Designing a nanobody against BcsD

The target was BcsD, a cellulose biosynthesis protein from Halomonadaceae.

Target sequence: MTNPNVDTQTYLAYYTQDHCSPQWQRFLTLMFDELLTQADHEGATGFLRHIGSRLAAEWPLGEYDTLEALERSVNDALRQLDWGWVAIRPQDNHLVIQHYAFPIPSTSETSLEQSFQAVSAVLEGVYSTWINEQGGSEKTPLRCVDTNVTLRSLTFHYGR

Starting nanobody: EVQLVESGGGLVQAGESLRLSCAASGSIRAIYEVGWYRQPPGKQREGVAAILSRGGLEYAESVKGRFAISKANAKNTVYLQMNSLRPEDTAVYYCKVKTLNGDYWGQGTQVTVSS

Structure prediction before any mutation:
Amino acid sequence: MTNPNVDTQTYLAYYTQDHCSPQWQRFLTLMFDELLTQADHEGATGFLRHIGSRLAAEWPLGEYDTLEALERSVNDALRQLDWGWVAIRPQDNHLVIQHYAFPIPSTSETSLEQSFQAVSAVLEGVYSTWINEQGGSEKTPLRCVDTNVTLRSLTFHYGR
Amino acid sequence: EVQLVESGGGLVQAGESLRLSCAASGSIRAIYEVGWYRQPPGKQREGVAAILSRGGLEYAESVKGRFAISKANAKNTVYLQMNSLRPEDTAVYYCKVKTLNGDYWGQGTQVTVSS
């Protein structure tokens, strides 16, 4: 018979929790907490953006003729990193990058907000670097403009 | 320095057809929309036809059923087939490519439709 302490939602949460290894959760939660509490906010996010840019530089995508092909390449890289997936949509004066299912490290609810801030900065660096491969300008801003804790999603704007 | 080069313009009689072509002089990255615009004499530039992100097609009402936009992926070339031309189609026709990093415009090609 089924274990009375396991319902369907608890069972699914247990398996999806294994998706984010204990080393990832514990080490990065502490690292993000230390960075965000020991340095000023601008210094911490600048450092994290730099880490993201270094990661992307070591994982170059190559150049693509269409935005759809670039999106597929980004998603191939994210799949290999187990970092979820993105949808990229052009708007009139900026590009919207919607990132879903990033494994946000957290050991408590209080660390979750900090980890969203840290991951946002890392991904700003990643996406800036990958976009510059396509001939983009470093002067064009890329910023996280929204986070959704329930969906584990982050929204970035590239452009004005 | 990438340039868009239009070709295929000229003088034709009403009812005839023309096919415009647009090719890039080099590589353009992260394209999400290609299209044709026109500027009739003494009027503002207006959209004519576009291939949108993910392949949807748009046309101005005045050209629906007469004009067809297409592209040849192997040649990185965009076409505008213009059938049943009318004197009011007389304009300078421009190719435009929208990309992640900005828009590119061609220099234009004159299309003149005589009665």
């Amino acid at each position: 018979m089924t274990n009375p302490n396991v319902d369907t939602q608890t069972y699914l949460a247990y398996y999806t929790q294994d998706h984010c290894s204990p080393q990832w959760q514990r080490f990065l939660t502490l690292m993000f907490d230390e960075l965000l509490t020991q340095a000023d906010h601008e210094g911490a996010t600048g450092f994290l953006r730099h880490i993201g840019s270094r990661l992307a530089a070591e994982w170059p995508l190559g150049e693509y003729d269409t935005l759809e092909a670039l999106e597929r390449s980004v998603n191939d890289a994210l799949r290999q990193l187990d970092w979820g997936w993105v949808a990229i949509r052009p708007q009139d004066n900026h590009l919207v990058i919607q990132h879903y299912a990033f494994p946000i490290p957290s050991t408590s609810e209080t660390s979750l907000e900090q980890s969203f801030q840290a991951v946002s900065a890392v991904l700003e660096g990643v996406y800036s670097t990958w976009i510059n491969e396509q001939g983009g300008s470093e002067k064009t801003p890329l910023r996280c403009v929204d986070t959704n804790v329930t969906l584990r999603s982050l929204t970035f704007h590239y452009g004005r | 320095e990438v340039q868009l080069v239009e070709s295929g313009g000229g003088l034709v009689q009403a009812g005839e057809s023309l096919r415009l072509s647009c090719a890039a002089s080099g590589s353009i990255r992260a394209i999400y929309e290609v299209g044709w615009y026109r500027q009739p004499p003494g009027k503002q530039r207006e959209g004519v036809a576009a291939i949108l992100s993910r392949g949807g097609l748009e046309y101005a009402e005045s050209v629906k059923g007469r004009f067809a936009i297409s592209k040849a992926n192997a040649k990185n070339t965009v076409y505008l087939q213009m059938n049943s031309l009318r004197p009011e189609d007389t304009a300078v026709y421009y190719c435009k490519v929208k990309t992640l990093n900005g828009d590119y415009w061609g220099q234009g090609t004159q299309v003149t439709v005589s009665s």

The site on BcsD included an acid-rich stretch from Glu63 to Glu71, a hydrophobic patch around Leu67, Pro90 and Leu95, and a helix running into a loop from Ile131 to Gly136. Numbering is sequential along each chain, without an antibody scheme. All structures and binding effects came from computation, not from experiment. Each variant was built on and compared with the working design, the best so far. Changed residues belong to the nanobody, and their contact partners to the target.

1. The first variant was Ala30Leu + Ile31Phe + Tyr32Trp + Arg54Asp. In CDR1, Ala30 and Ile31 made backbone hydrogen bonds to target Tyr64, Asp65 and Leu67, and Tyr32 lay against Leu67 and Pro90. In CDR2, Arg54 touched Glu68 and formed a salt bridge with Glu71. Computed binding fell steeply, and no reliable binding mode emerged. Crowding in CDR1 or an acid facing acids could each have been responsible.

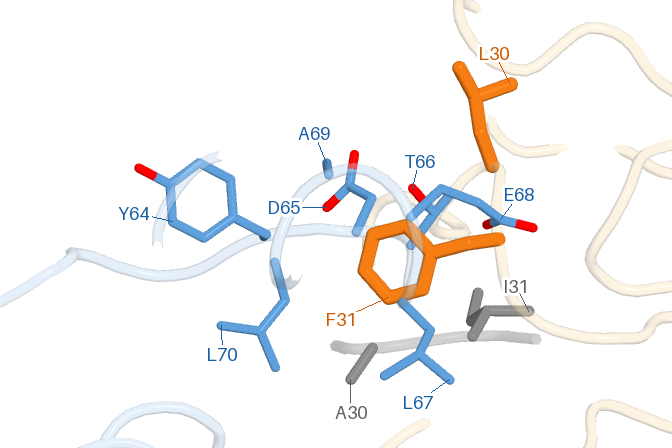
Ile31Phe and Ala30Leu, laid onto the earlier pose near target Tyr64 to Leu70, with old side chains gray, new ones orange and target residues blue. Throughout, dashed lines are the polar contacts of just the one model drawn; only those that persist from model to model count as bonds in the text.

2. Tyr32Asp on its own replaced the ring resting on target Leu67 and Pro90. It was predicted to destabilize the complex greatly, leaving the nanobody's placement uncertain. At this stage the interface probably could not spare the ring's packing.

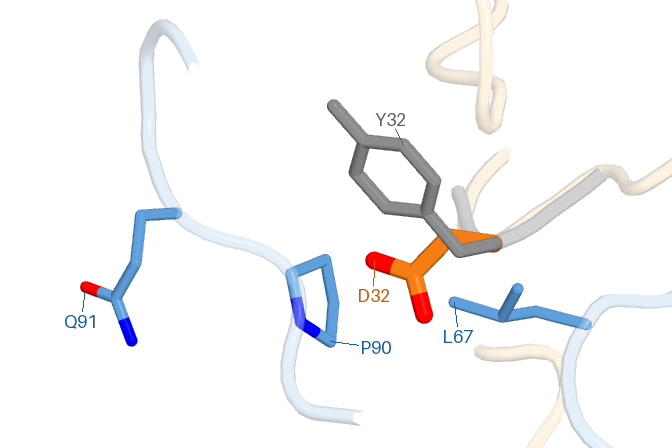
Tyr32Asp beside target Leu67, Pro90 and Gln91.

3. Asn101His changed a CDR3 residue that touched target Gly136 and hydrogen-bonded to Tyr158 and the Gln134 backbone. Computed binding stayed about level, and Asn101 was retained. Histidine kept the Tyr158 bond and bonded to the backbone of Ile131 and Gly135, while binder Arg29 lost its salt bridge to Asp65. Gains and losses may have cancelled.

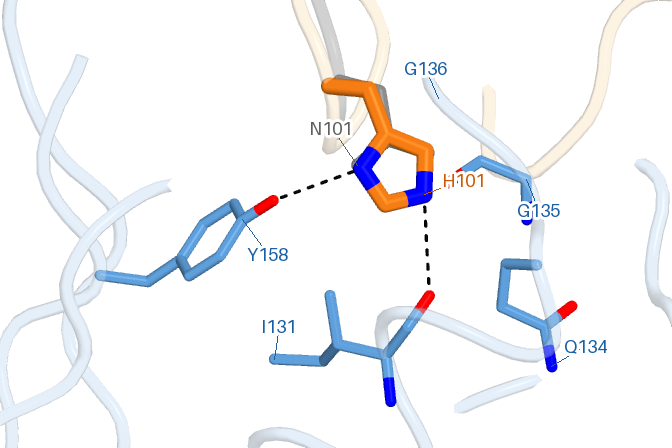
Asn101His among target Ile131, Gln134, Gly135, Gly136 and Tyr158.

4. Thr99Ala altered a CDR3 residue with no lasting target contact. Computed binding went up, and this variant became the working design. Alanine made no steady contact either, and binder Asn101 lost its bond to Tyr158, so the contacts did not explain the gain. An effect on loop shape was one possibility.

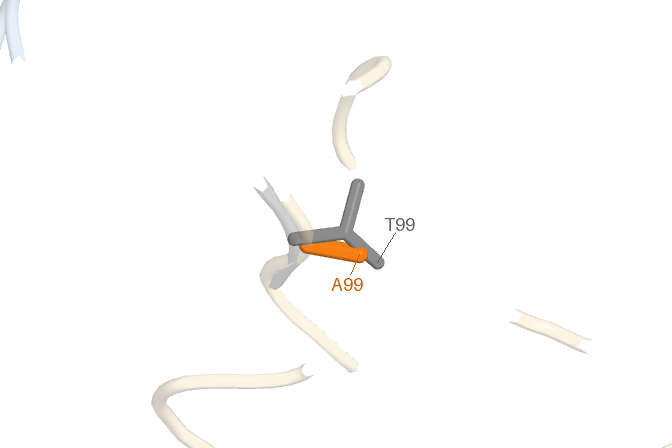
Thr99Ala, with no target residue near enough to draw.

5. Arg29Met took out a CDR1 arginine that lay against target Glu63 and formed a salt bridge with it. The result was a large drop in computed binding. Methionine still touched Glu63 but could not pair with its charge, and binder Ala30 lost its backbone bond to Asp65. The positive charge probably helped hold CDR1 against this acidic loop.

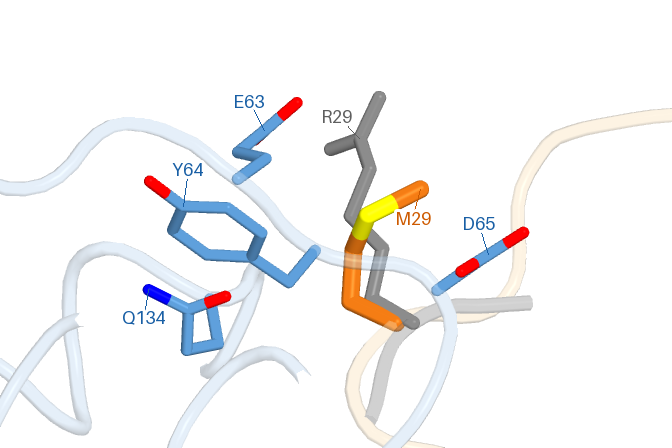
Arg29Met near target Glu63, Tyr64, Asp65 and Gln134.

6. Tyr32Arg exchanged the ring, now touching target Leu67, Pro90 and Leu95, for a long cation. Strong destabilization was predicted, with no dependable pose. Arginine presumably fitted the hydrophobic patch poorly, and target Arg160 may have repelled it.

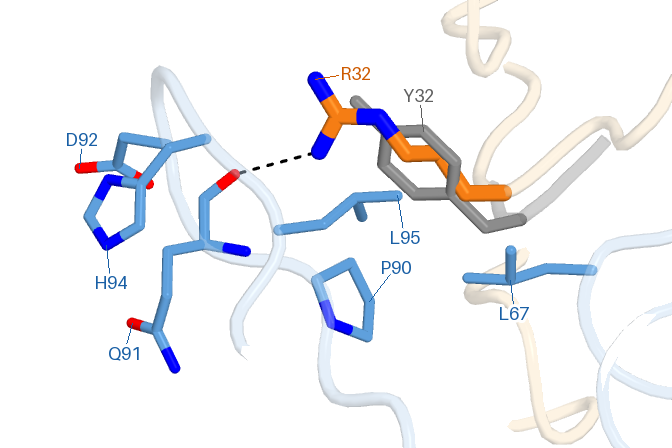
Tyr32Arg near target Leu67, Pro90, Asp92 and Leu95.

7. Ser53Phe enlarged a CDR2 residue that had touched only target Pro90. Computed binding rose sharply, and the change was carried forward. The ring packed against Leu67 and Glu68 as well as Pro90, and binder Asn101 gained a bond to the Gly136 backbone. Phenylalanine likely buried nonpolar surface that serine was too small to cover.

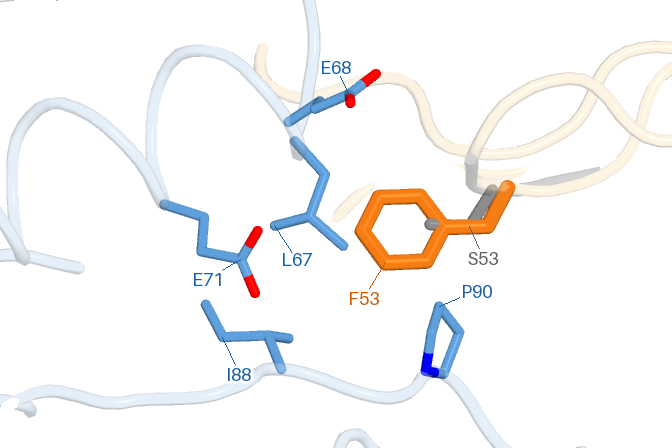
Ser53Phe beside target Leu67, Glu68 and Pro90.

8. Tyr32Asp was tried again, now with Ala99 and Phe53 present, removing the tyrosine from target Leu67, Pro90 and Leu95. This time computed binding hardly moved, and the working design kept tyrosine. Aspartate still touched Leu67 and Pro90 and formed a salt bridge with Arg160. Binder Lys98 paired with Asp92 but also came near the like-charged Arg160. With Phe53 covering the patch, the tyrosine ring may have become replaceable, so the same change could fare differently in a new background.

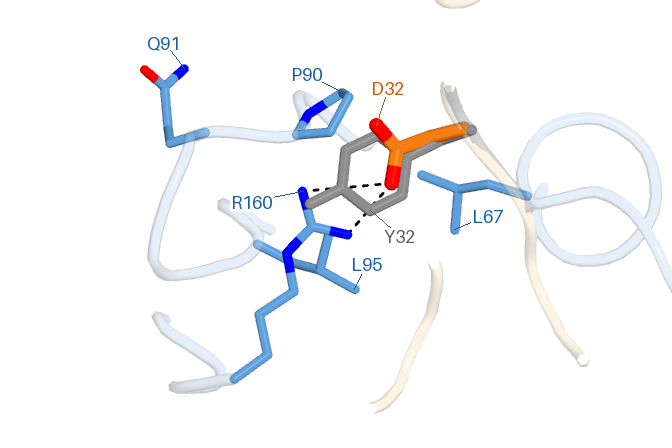
Tyr32Asp with target Leu67, Pro90, Leu95 and Arg160.

9. Tyr32Val put a small hydrophobic side chain in place of the same ring on target Leu67, Pro90 and Leu95. Computed binding went far down. Valine kept the first two contacts but missed Leu95, and binder Arg29 lost its salt bridge to Asp65. Like aspartate, valine gave up packing, but it offered no charge pair in return, which may explain the difference.

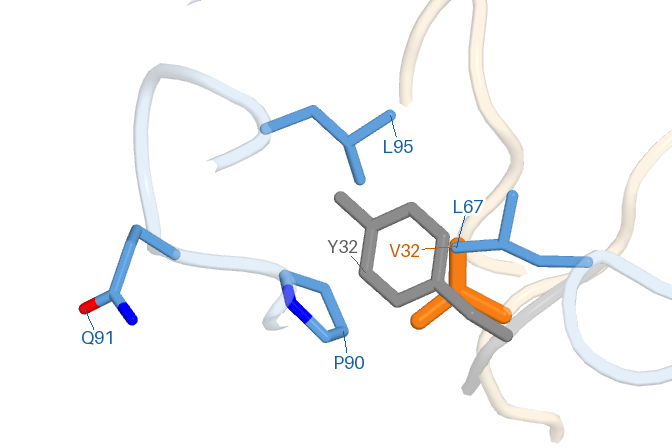
Tyr32Val near target Leu67, Pro90 and Leu95.

10. Arg54Asn replaced the residue that paired with target Glu71 and hydrogen-bonded to the Ile88 backbone. The complex was predicted to be much less stable. Asparagine held no persistent contact, probably because it lacked both the reach and the charge to engage Glu71.

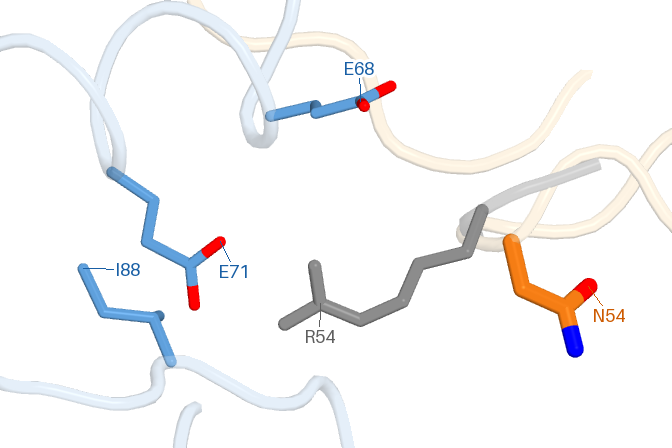
Arg54Asn near target Glu68, Glu71 and Ile88.

11. Ile31Glu changed a residue whose backbone bonded to target Asp65 and Leu67. Computed binding went down. Those bonds survived, but binder Arg29 lost its Asp65 salt bridge and Asn101 its bonds to Gly135 and Gly136. An acid may have been unwelcome near Asp65, or isoleucine may have supported the loop's shape.

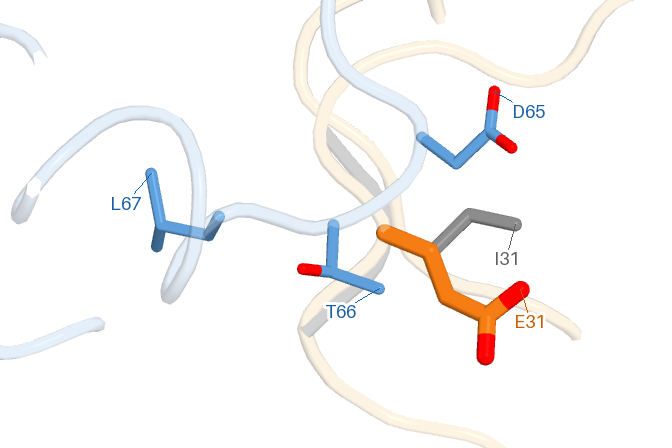
Ile31Glu beside target Asp65, Thr66 and Leu67.

12. Next came Ile31Thr + Arg54Asp + Lys98Glu + Asn101His. Ile31 bonded to the target backbone at Asp65 and Leu67, Arg54 to Glu71 and Ile88, and Asn101 to Gly135 and Gly136, while Lys98 had no steady partner. Together the changes were predicted to destabilize the complex severely, and no trustworthy pose was found. Charge reversal opposite Glu71 was a plausible contributor, though it was not tested alone.

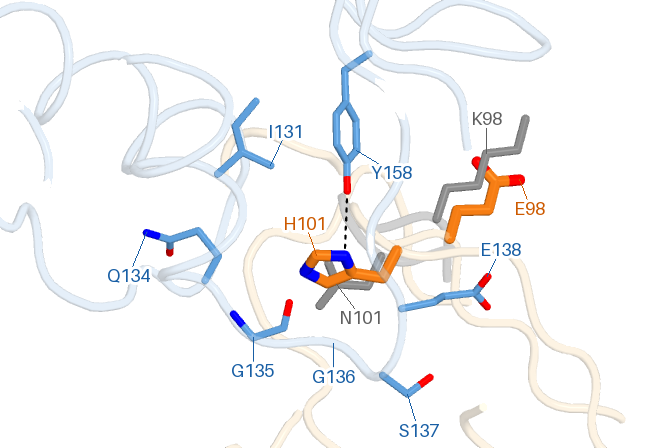
Asn101His and Lys98Glu, with target Ile131, Gln134 to Glu138 and Tyr158.

13. Tyr32Asp + Arg54Lys + Glu58Lys + Asn101Arg spanned all three CDRs. Tyr32 covered target Leu67, Pro90 and Leu95, Arg54 engaged Glu71 and Ile88, Glu58 had no regular contact, and Asn101 bonded to Gly135 and Gly136. The set was predicted to stabilize the complex, and all four changes entered the working design. Asp32 paired with Arg160, Lys54 kept the Glu71 salt bridge and touched Glu68, and Arg101 lay along both glycines, bonding to the Gly135 backbone. Lys58 found no steady partner. Added positive charge may have suited the acidic site, but no single change could be credited.

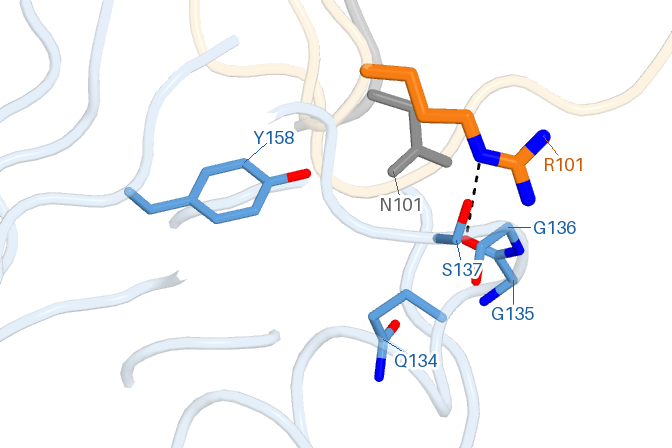
Asn101Arg near target Gln134, Gly135, Gly136 and Tyr158.

14. Ile31Thr, now alone, placed a smaller polar side chain on the residue bonding to the backbone of target Asp65 and Leu67. Computed binding dropped heavily, and the pose became uncertain. Backbone contacts alone did not explain this, but as with glutamate, the loop may have needed isoleucine's hydrophobic bulk to stay in shape.

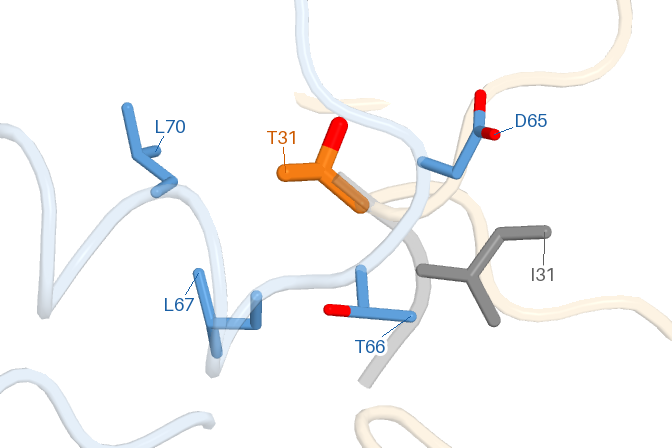
Ile31Thr near target Asp65, Thr66, Leu67 and Leu70.

15. Arg29Trp + Ala30Met + Asp32Glu + Arg101Trp enlarged four residues. Arg29 paired with target Glu63 and Asp65, Ala30 bonded to Tyr64 and Asp65 and touched Leu67, Asp32 paired with Arg160, and Arg101 bonded to Gly135. A large fall in computed binding followed. Met30 reached Leu70 and Gln134, Glu32 kept the salt bridge, and Trp101 bonded to Tyr158, but Trp29 could only pack against the acidic loop. The extra packing apparently did not offset the lost polar contacts, though blame could not be assigned to one change.

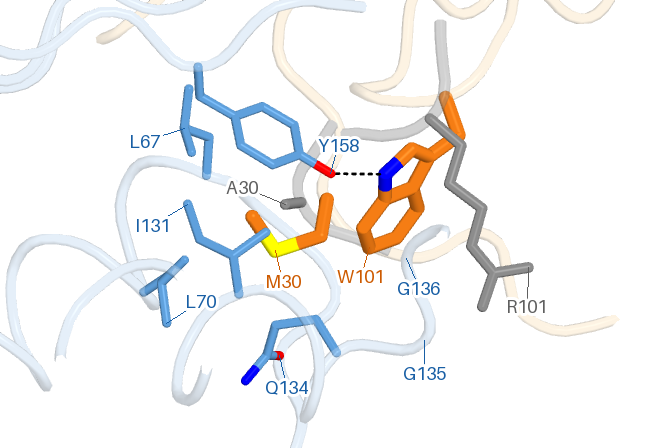
Ala30Met and Arg101Trp with target Leu67, Leu70, Gln134, Gly135, Gly136 and Tyr158.

16. Ala30Arg lengthened the small residue that touched target Leu67 and bonded to the backbone of Tyr64 and Asp65. It was predicted to be strongly destabilizing, and no credible pose remained. Despite the acids nearby, this side chain probably faced a confined, nonpolar space that suited a large cation badly.

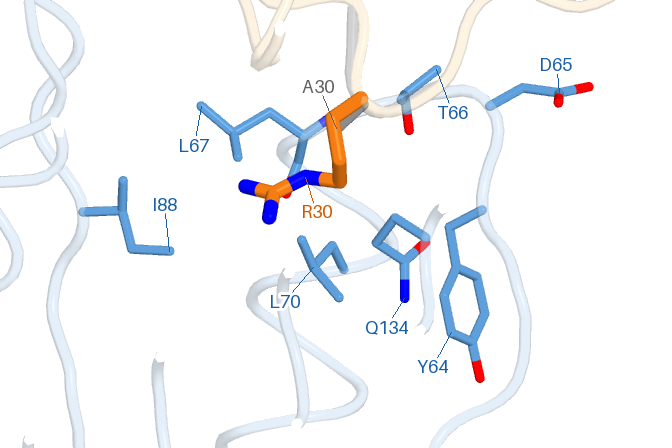
Ala30Arg, laid onto the earlier pose near target Tyr64, Asp65, Leu67 and Leu70.

17. Ile31Asn + Phe53Met + Leu100Val + Arg101Leu affected several contact regions. Ile31 bonded to target Asp65 and Leu67, Phe53 covered Leu67, Glu68 and Pro90, Leu100 lay against Ile131, Gln134 and Tyr158, and Arg101 bonded to Gly135. Computed binding went down steeply, without a settled binding mode. Losing Ile31 may have been enough, given the earlier results there, so little could be learned about the other three.

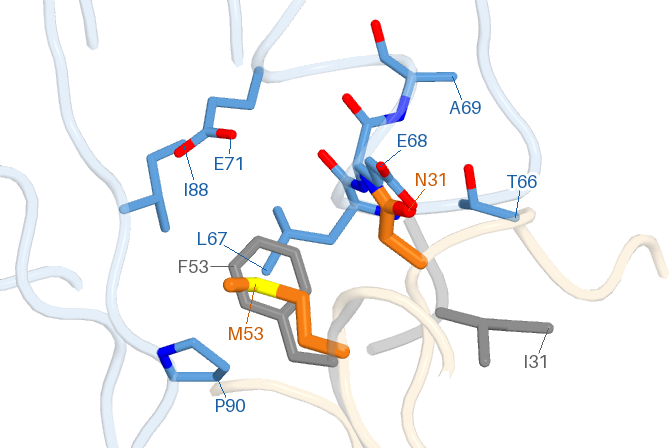
Phe53Met and Ile31Asn, laid onto the earlier pose near target Leu67, Glu68, Glu71 and Pro90.

18. Arg29Val shortened the residue that formed salt bridges with target Glu63 and Asp65 and touched Gln134. Computed binding declined, and the working design stood. Valine retained only the Gln134 contact. As with methionine, the missing positive charge was the likely cause.

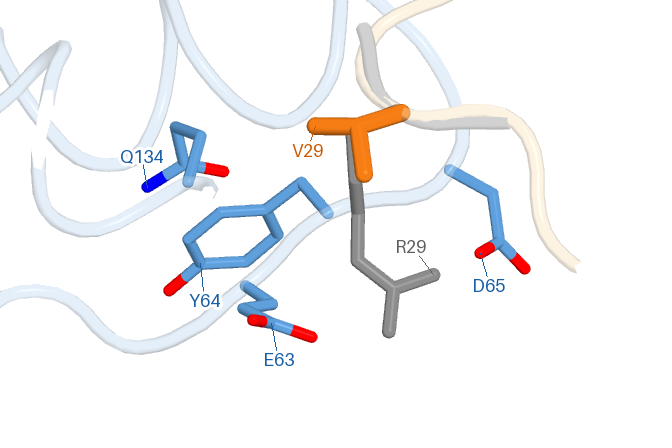
Arg29Val near target Glu63, Asp65 and Gln134.

The best design was variant 13, carrying Tyr32Asp + Ser53Phe + Arg54Lys + Glu58Lys + Thr99Ala + Asn101Arg. Its computed binding was far above that of the starting nanobody, and its interface was predicted with confidence.

Final sequence: EVQLVESGGGLVQAGESLRLSCAASGSIRAIDEVGWYRQPPGKQREGVAAILFKGGLKYAESVKGRFAISKANAKNTVYLQMNSLRPEDTAVYYCKVKALRGDYWGQGTQVTVSS

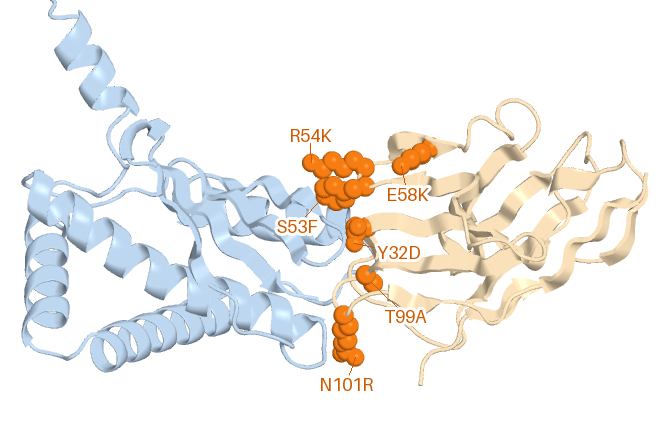
The final complex, with the target pale blue, the nanobody pale orange and side chains that differ from the start as orange spheres.

For this target, the predictions favored long positive side chains facing its acids: binder Arg29 at Glu63 and Asp65, and arginine or lysine at position 54 at Glu71. They favored keeping Ala30 and Ile31 for backbone pairing with target Tyr64, Asp65 and Leu67, and an aromatic Phe53 over Leu67 and Pro90, the clearest single gain. Position 32 suited tyrosine or, once Phe53 and Ala99 were present, an aspartate paired with target Arg160. In CDR3, Ala99 was preferred to threonine. Leu100 packed against target Ile131 and Tyr158, though it was never changed alone, and position 101 accepted several hydrogen-bond donors near Gly135. The changes to avoid, by these predictions, were removal of the positive charge at 29 or 54, arginine at 30 or 32, valine at 32, and polar replacements at 31.